Target, a MobA-like NTP transferase domain-containing protein from Betaproteobacteria: MLAAGLGRRMGNCAKPALALGGISVLERLTAAFRSAGCEHVSLVLGPYRDALMPLADRCRARPLLHTLAEPTLPDSQRLAIEDHVSSHAGRDLMLVVADLPLLTASHVRSLLAAWQHRPAPVDALIPTVDGAPGHPVVLSWQAVSAIRAQPPSAGVRDWMAAHAASLWRWPCADAAYVTDIDTPEDLARVRAAFAPPGPAAPPRQPQSG

Starting design, a 73-residue minibinder: SSWSGSSAYGWLVISIEPSPPNGRRWTIMDLKERIEQLRRELAAAEARGESEKYRDNLRLYLEYLERKLRAAQ

The two are predicted to dock like this:
Amino acid sequence: MLAAGLGRRMGNCAKPALALGGISVLERLTAAFRSAGCEHVSLVLGPYRDALMPLADRCRARPLLHTLAEPTLPDSQRLAIEDHVSSHAGRDLMLVVADLPLLTASHVRSLLAAWQHRPAPVDALIPTVDGAPGHPVVLSWQAVSAIRAQPPSAGVRDWMAAHAASLWRWPCADAAYVTDIDTPEDLARVRAAFAPPGPAAPPRQPQSG
Amino acid sequence: SSWSGSSAYGWLVISIEPSPPNGRRWTIMDLKERIEQLRRELAAAEARGESEKYRDNLRLYLEYLERKLRAAQ
Repeated sequence: MLAAGLGRRMGNCAKPALALGGISVLERLTAAFRSAGCEHVSLVLGPYRDALMPLADRCRARPLLHTLAEPTLPDSQRLAIEDHVSSHAGRDLMLVVADLPLLTASHVRSLLAAWQHRPAPVDALIPTVDGAPGHPVVLSWQAVSAIRAQPPSAGVRDWMAAHAASLWRWPCADAAYVTDIDTPEDLARVRAAFAPPGPAAPPRQPQSG
Repeated sequence: SSWSGSSAYGWLVISIEPSPPNGRRWTIMDLKERIEQLRRELAAAEARGESEKYRDNLRLYLEYLERKLRAAQ
């Protein structure tokens, strides 16, 4: 039995539920988007849905549940796009993996400001750090509509490859847009960043000395 | 990165507001209110003939919330 994301190494651990300083990644991300003015957040769920549903509900992240036994990434993107078209027709869309532990409201505000002032031909934005593509990815309503019209096997990546002139690779210095959790080493590194600084006092020595 | 054919799961989907409401606060609704809101959304989706996938998702979420309410009583 293989779990999605990091779960295979840690006994079916689900990445959105990983706690950093006592607060899950999902809680941190949903708070960041809401603080930046994005009220409507949904989460695509799969094999951990019984475990993740209570967390998603607490975060008020609408669950988007697969009906397919083994969905692909384009299947998940299509699920998200169909929900968006039905619930929020005409609006632009952000897609983001729920394992970006360093992403804050300030990062989201910066991304949205760049989006608001994008050049006229831009219909997709990817934050880019030292050449590495990151998240969130932003899609105009026109791009959402065009991707929806693609064959079912084609996803967002296929559309962006075919429409390179409409893609803005937005240069960023902050690694938060590209820092995800894929390995136990990644998790350990990120957890160290959330540990509070402690006093460096040496241990008390025995008095009988 | 995660775009490169990573898991089909664990994606956040955020609809971008055209403009934030002037000081609108996030209102916490109790479970019964959330169930009623979702029932209205489902009824509207059925009336509009929305896709089967969208309507099925609303039904599954509504079922979860209804089970949660029954467990709390």

Binder residues Gly10 to Ile16 form a strand that pairs with target strands on both sides, His40 to Val44 and Asp92 to Val96. The binder's second helix initially lies along target Met53 to Leu65. All structures and changes in binding are computational predictions, not measurements.

## Variant 1: L12E, E17N

In the L12E/E17N variant, the predicted interaction is weakened. Binder Leu12 had nestled among target Leu26, Leu29 and Leu43, and binder Glu17 had formed a salt bridge with target Arg91. The variant has no reliable pose. Burying a carboxylate and losing a charge pair are both plausible causes. The starting sequence remains the working design.

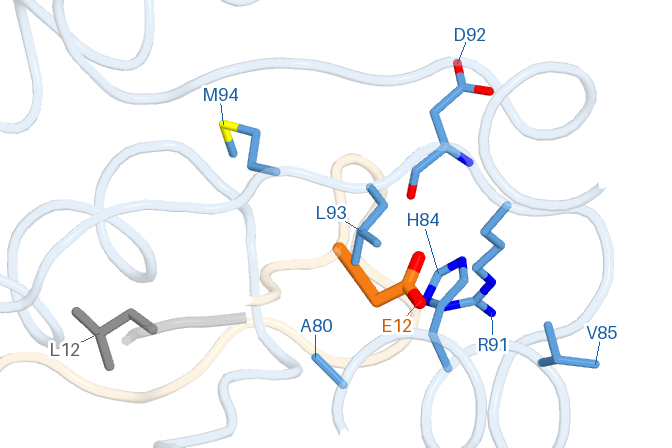
L12E overlaid on the earlier pose near target Ala80, His84 and Leu93, with the old side chain gray, the new one orange and target residues blue. In every panel, a dashed line is a polar contact in that particular model; the text counts only contacts that most of the models share.

## Variant 2: K53I, N57S

K53I with N57S is a large predicted gain for binding. Binder Lys53 had no stable partner, whereas isoleucine packs against target Leu68. Binder Ser57 keeps the asparagine's hydrogen bond to the target Leu65 backbone and packs there, giving up Pro63 and Leu64. Added hydrophobic contact and a compact neighbor may let the helix seat better. Both mutations are carried forward.

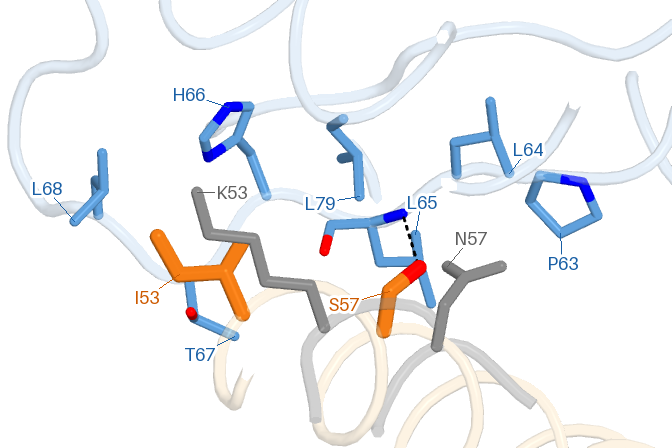
N57S and K53I beside target Pro63, Leu65 and Leu68.

## Variant 3: S57Q

Incorporating S57Q is expected to reduce affinity. Glutamine reaches target Leu64, Leu79 and Asp83 but drops serine's hydrogen bond to the Leu65 backbone, and contacts elsewhere disappear. The longer side chain may disturb the helix's fit. Serine stays.

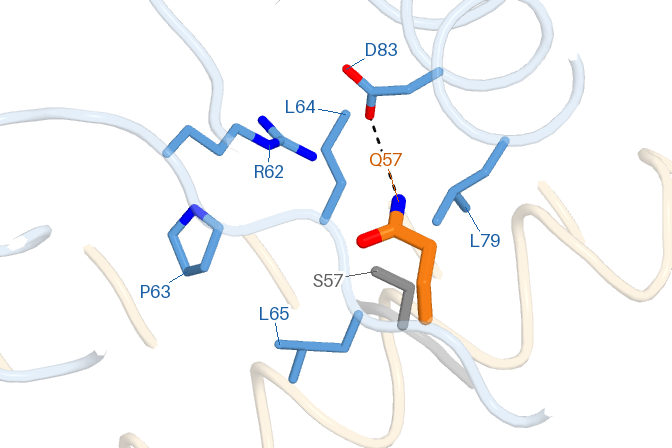
S57Q near target Leu65, Leu79 and Asp83.

## Variant 4: S4D, W11F, I16F

With S4D, W11F and I16F, the modelled interaction is strengthened. Binder Phe16 keeps the isoleucine's contacts and adds target Leu93, Trp115 and Val138, suggesting a fuller hydrophobic pocket. Binder Phe11 retains target Val44 and Leu95 while trading tryptophan's other packing for Ser76 and Gln77. Binder position 4 only grazes target Arg157, before and after. The pose shifts, and binder Ser19 and Pro21 engage target Arg118. Individual contributions are unresolved, and all three mutations enter the working design.

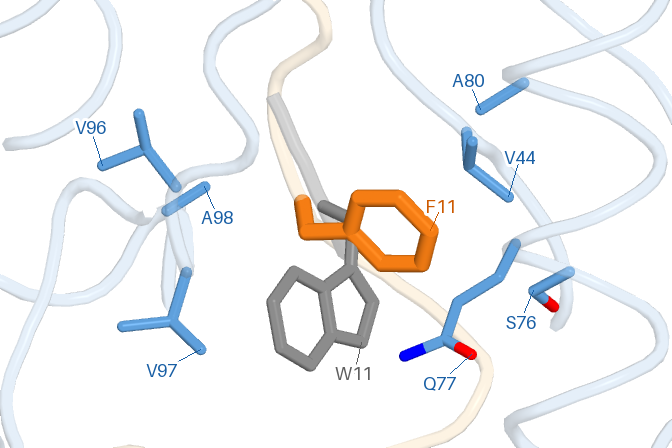
W11F among target Val44, Ser76 and Gln77.

## Variant 5: S1Y, L12I, F16Y, S19E

Together, S1Y, L12I, F16Y and S19E are a large predicted loss for binding. In a shifted pose, binder Ile12 loses leucine's hydrophobic cluster and its backbone bond to target Val96. Binder Tyr16 loses its pairing with target Asp92 and hydrogen-bonds to Gln116. Binder Glu19 forfeits the bond to target Arg118, while position 1 stays peripheral. Disrupted strand pairing is the likely cause, and the set is discarded.

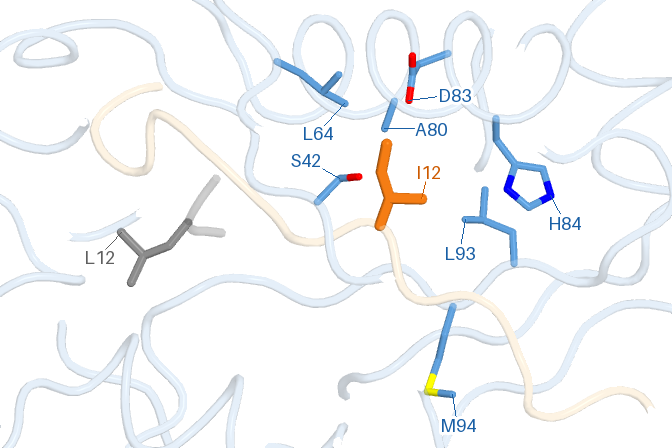
L12I near target Ser42, Leu93 and Met94, with the old binder overlaid on the new pose.

## Variant 6: M29A

M29A is predicted to boost affinity. Neither residue, in the binder's first helix, makes lasting contact with the target, so the contacts do not explain the gain. Ala29 is retained.

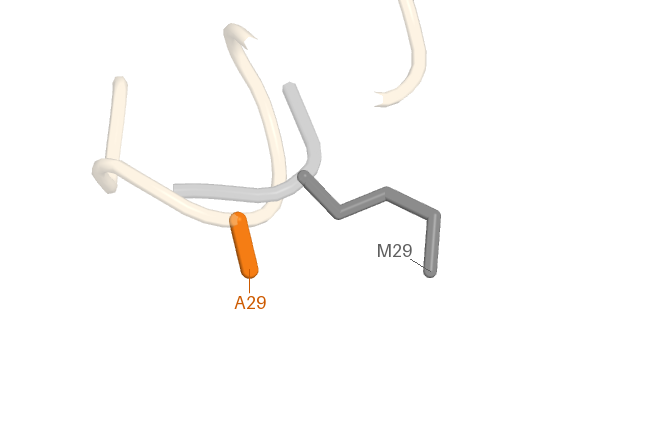
M29A, with no target residue close enough to draw.

## Variant 7: E50A

In the E50A variant, the computed interaction is weakened. By now this binder loop position has no steady target partner as either residue, leaving the loss unexplained. Glu50 stays.

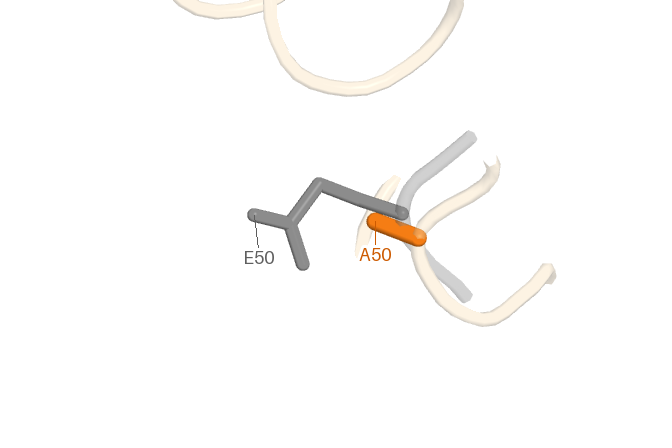
E50A, with no target residue in range.

## Variant 8: P21S

P21S is a large setback for predicted binding. Binder Pro21 rests against target Arg118 and Ala120, whereas serine only brushes Gln116 to Arg118. Neighboring binder Asn22 also loses its backbone bond to target Arg118. Proline's ring probably supplies both packing and a loop shape suited to that bond, and it is kept.

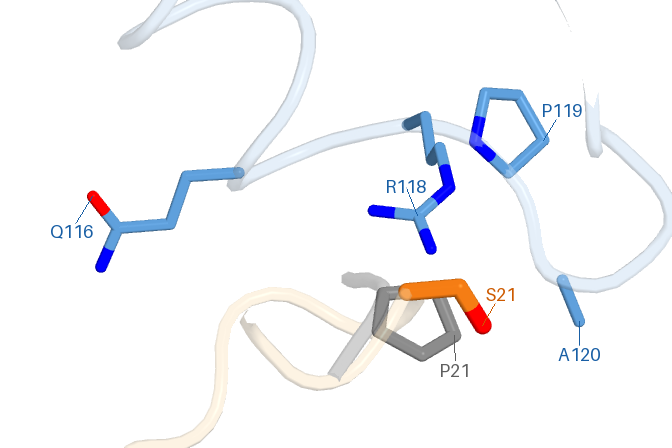
P21S beside target Gln116, Arg118 and Ala120.

## Variant 9: I35V, D56E, Y61G, L65M

Introducing I35V, D56E, Y61G and L65M is expected to raise affinity. The binder's second helix by this stage occupies a different patch, around target Trp141 and Arg148. Binder Glu56 preserves aspartate's salt bridge to Arg148, and Gly61 largely gives up tyrosine's packing on target Gly90 and Trp141. Binder positions 35 and 65 remain without stable contacts. Binder Tyr54 gains target Ser145 and Ala146, perhaps because removing bulk lets the helix resettle. No mutation can be credited alone, and all four are carried forward.

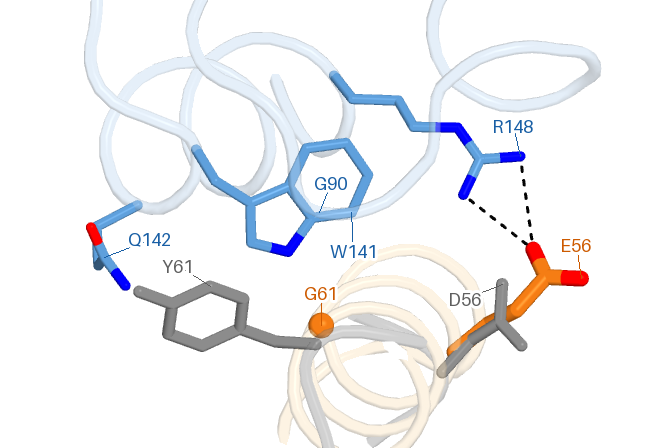
Y61G and D56E near target Gly90, Trp141 and Arg148.

## Variant 10: S51E

In the S51E variant, the predicted interaction is essentially preserved. Both side chains merely skim target Ala149, consistent with a tolerant edge position. The working design is unchanged.

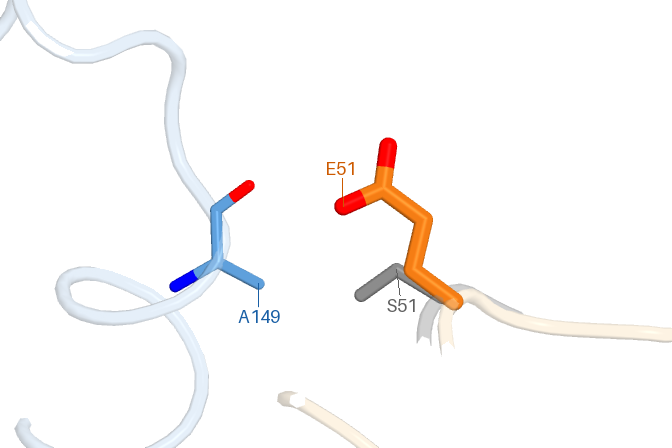
S51E next to target Ala149.

## Variant 11: S2Y

S2Y makes little difference to modelled binding. Binder Ser2 packs on target Val97, while tyrosine lies along Pro133, Gly134 and His135, apparently an even exchange. It is not adopted.

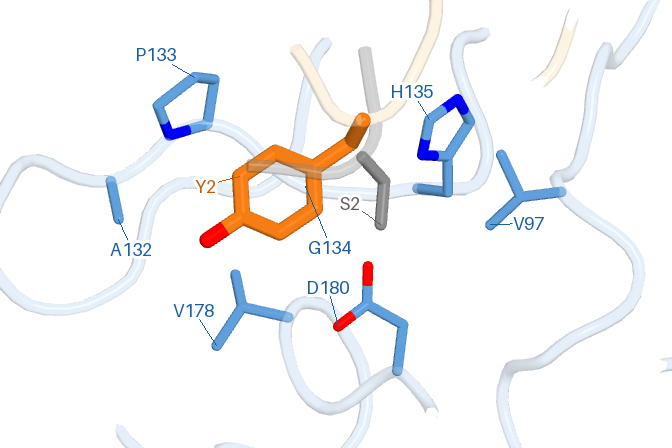
S2Y near target Val97 and Pro133 to His135.

## Variant 12: I53V, L60F

Incorporating I53V and L60F is predicted to reduce affinity sharply. Binder Val53 keeps target Arg148 but loses isoleucine's contact with Ala149. Binder Phe60 adds target Val85 and Trp141 to leucine's contact with Ala89. Lost packing at one position or crowding at the other could be responsible. Neither is kept.

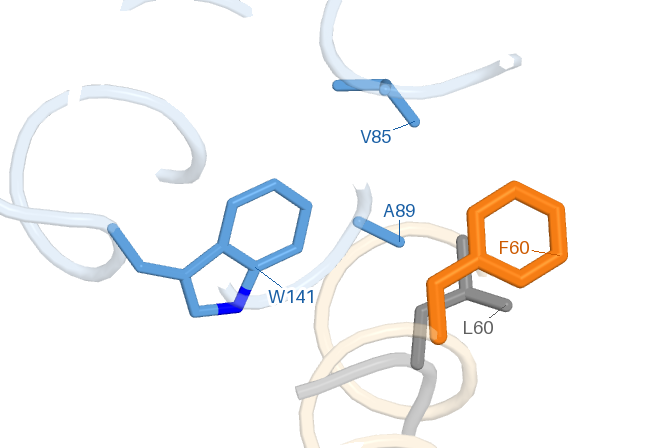
L60F against target Val85, Ala89 and Trp141.

## Variant 13: Y64K

With Y64K, the computed interaction is weakened. Binder Tyr64 packs on target Gly90 and Arg91, whereas lysine puts a positive charge beside that arginine. Binder Ile53 also loses its packing. Repulsion and the missing ring probably both contribute, and tyrosine stays.

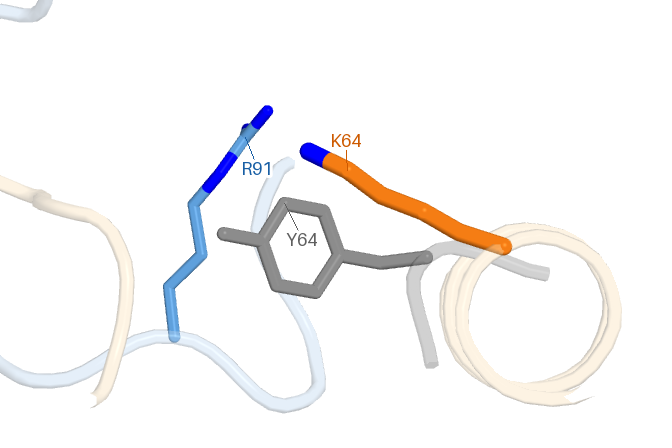
Y64K beside target Arg91, with the old binder overlaid on the new pose.

## Variant 14: F11H, V13L, L38E, S51N

F11H, V13L, L38E and S51N together are roughly neutral for predicted binding. Binder His11 exchanges phenylalanine's packing for target Leu73, and binder Leu13 trades target Leu95 for Leu64 and Leu93. Both keep their backbone bonds. Binder Asn51 now packs on target Ala149, while position 38 stays at the fringe of target Gln142. Gains and losses may cancel, and the working design stands.

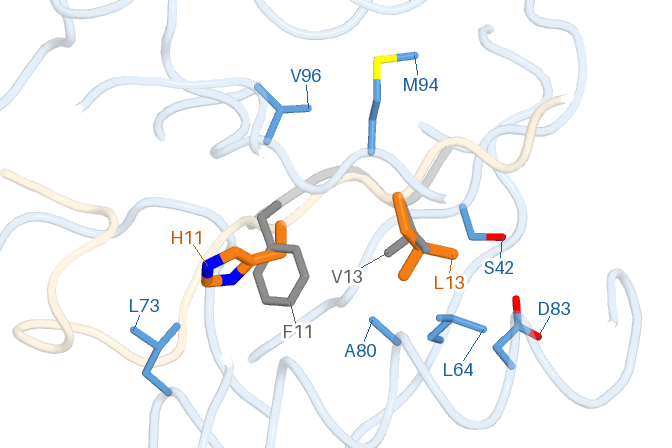
V13L and F11H near target Ser42, Leu64, Leu73 and Ala80.

## Variant 15: D4F, F11Y, V13I, E17T

Combining D4F, F11Y, V13I and E17T is expected to lower affinity greatly. Binder Phe4 now packs on target Arg157, Tyr11 adds a hydrogen bond to target Gln77, and Ile13 swaps target Leu95 for Leu43 and Leu93. Binder Thr17 loses the salt bridge to target Arg91. That loss or crowding along the intact strand may outweigh the new contacts. The set is dropped.

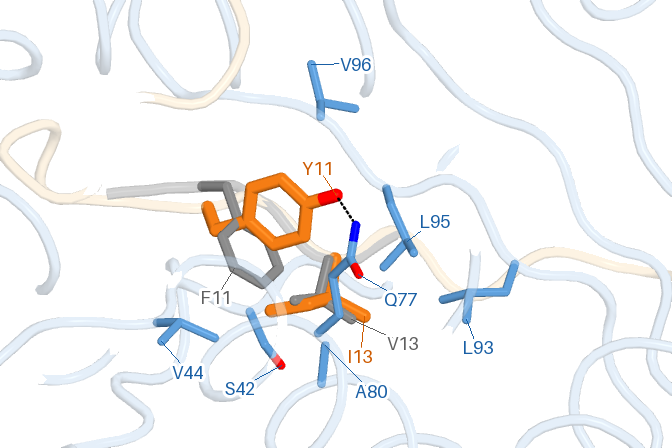
F11Y and V13I among target Ser42, Val44, Gln77 and Leu95.

## Final design and target preferences

Variant 9 is the best overall, with a confidently modelled interface and far better predicted binding than the start.

Final sequence: SSWDGSSAYGFLVISFEPSPPNGRRWTIADLKERVEQLRRELAAAEARGESEIYRESLRLGLEYMERKLRAAQ

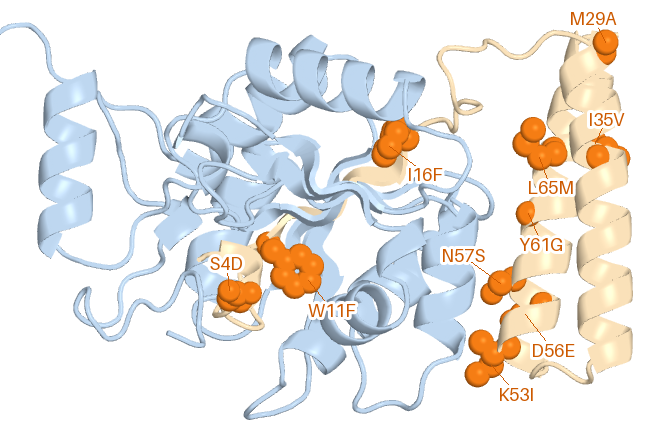
The final complex, with the target pale blue, the binder pale orange and side chains that differ from the start as orange spheres.

The predictions favor a binder strand paired on both edges, with hydrophobic side chains on both faces. Binder Phe11 and Val13 cover target Ala80 and Leu95, while Leu12, Ile14 and Phe16 meet a surface running from target Leu26 through Phe33 to Trp115. Beyond the strand, they favor acidic Glu17 opposite target Arg91 and rigid Pro21 against target Arg118.

On the binder's second helix, the favored arrangement has Ile53 on target Ala149, an acid at 56 facing target Arg148, a small serine at 57, Leu60 on target Ala89 and aromatic Tyr64 on target Arg91. Binder positions 2 and 51 appear tolerant, and Ala29 and Glu50 are preferred for reasons the contacts do not reveal.

The predictions disfavor glutamine at 57 (tested in the earlier pose), serine at 21 and a positive charge at 64. Replacing Leu12 or Glu17, tyrosine at 11 or 16, and Val53 with Phe60 also fare poorly, although these are tested only in combinations. Extra contacts alone do not ensure better predicted binding.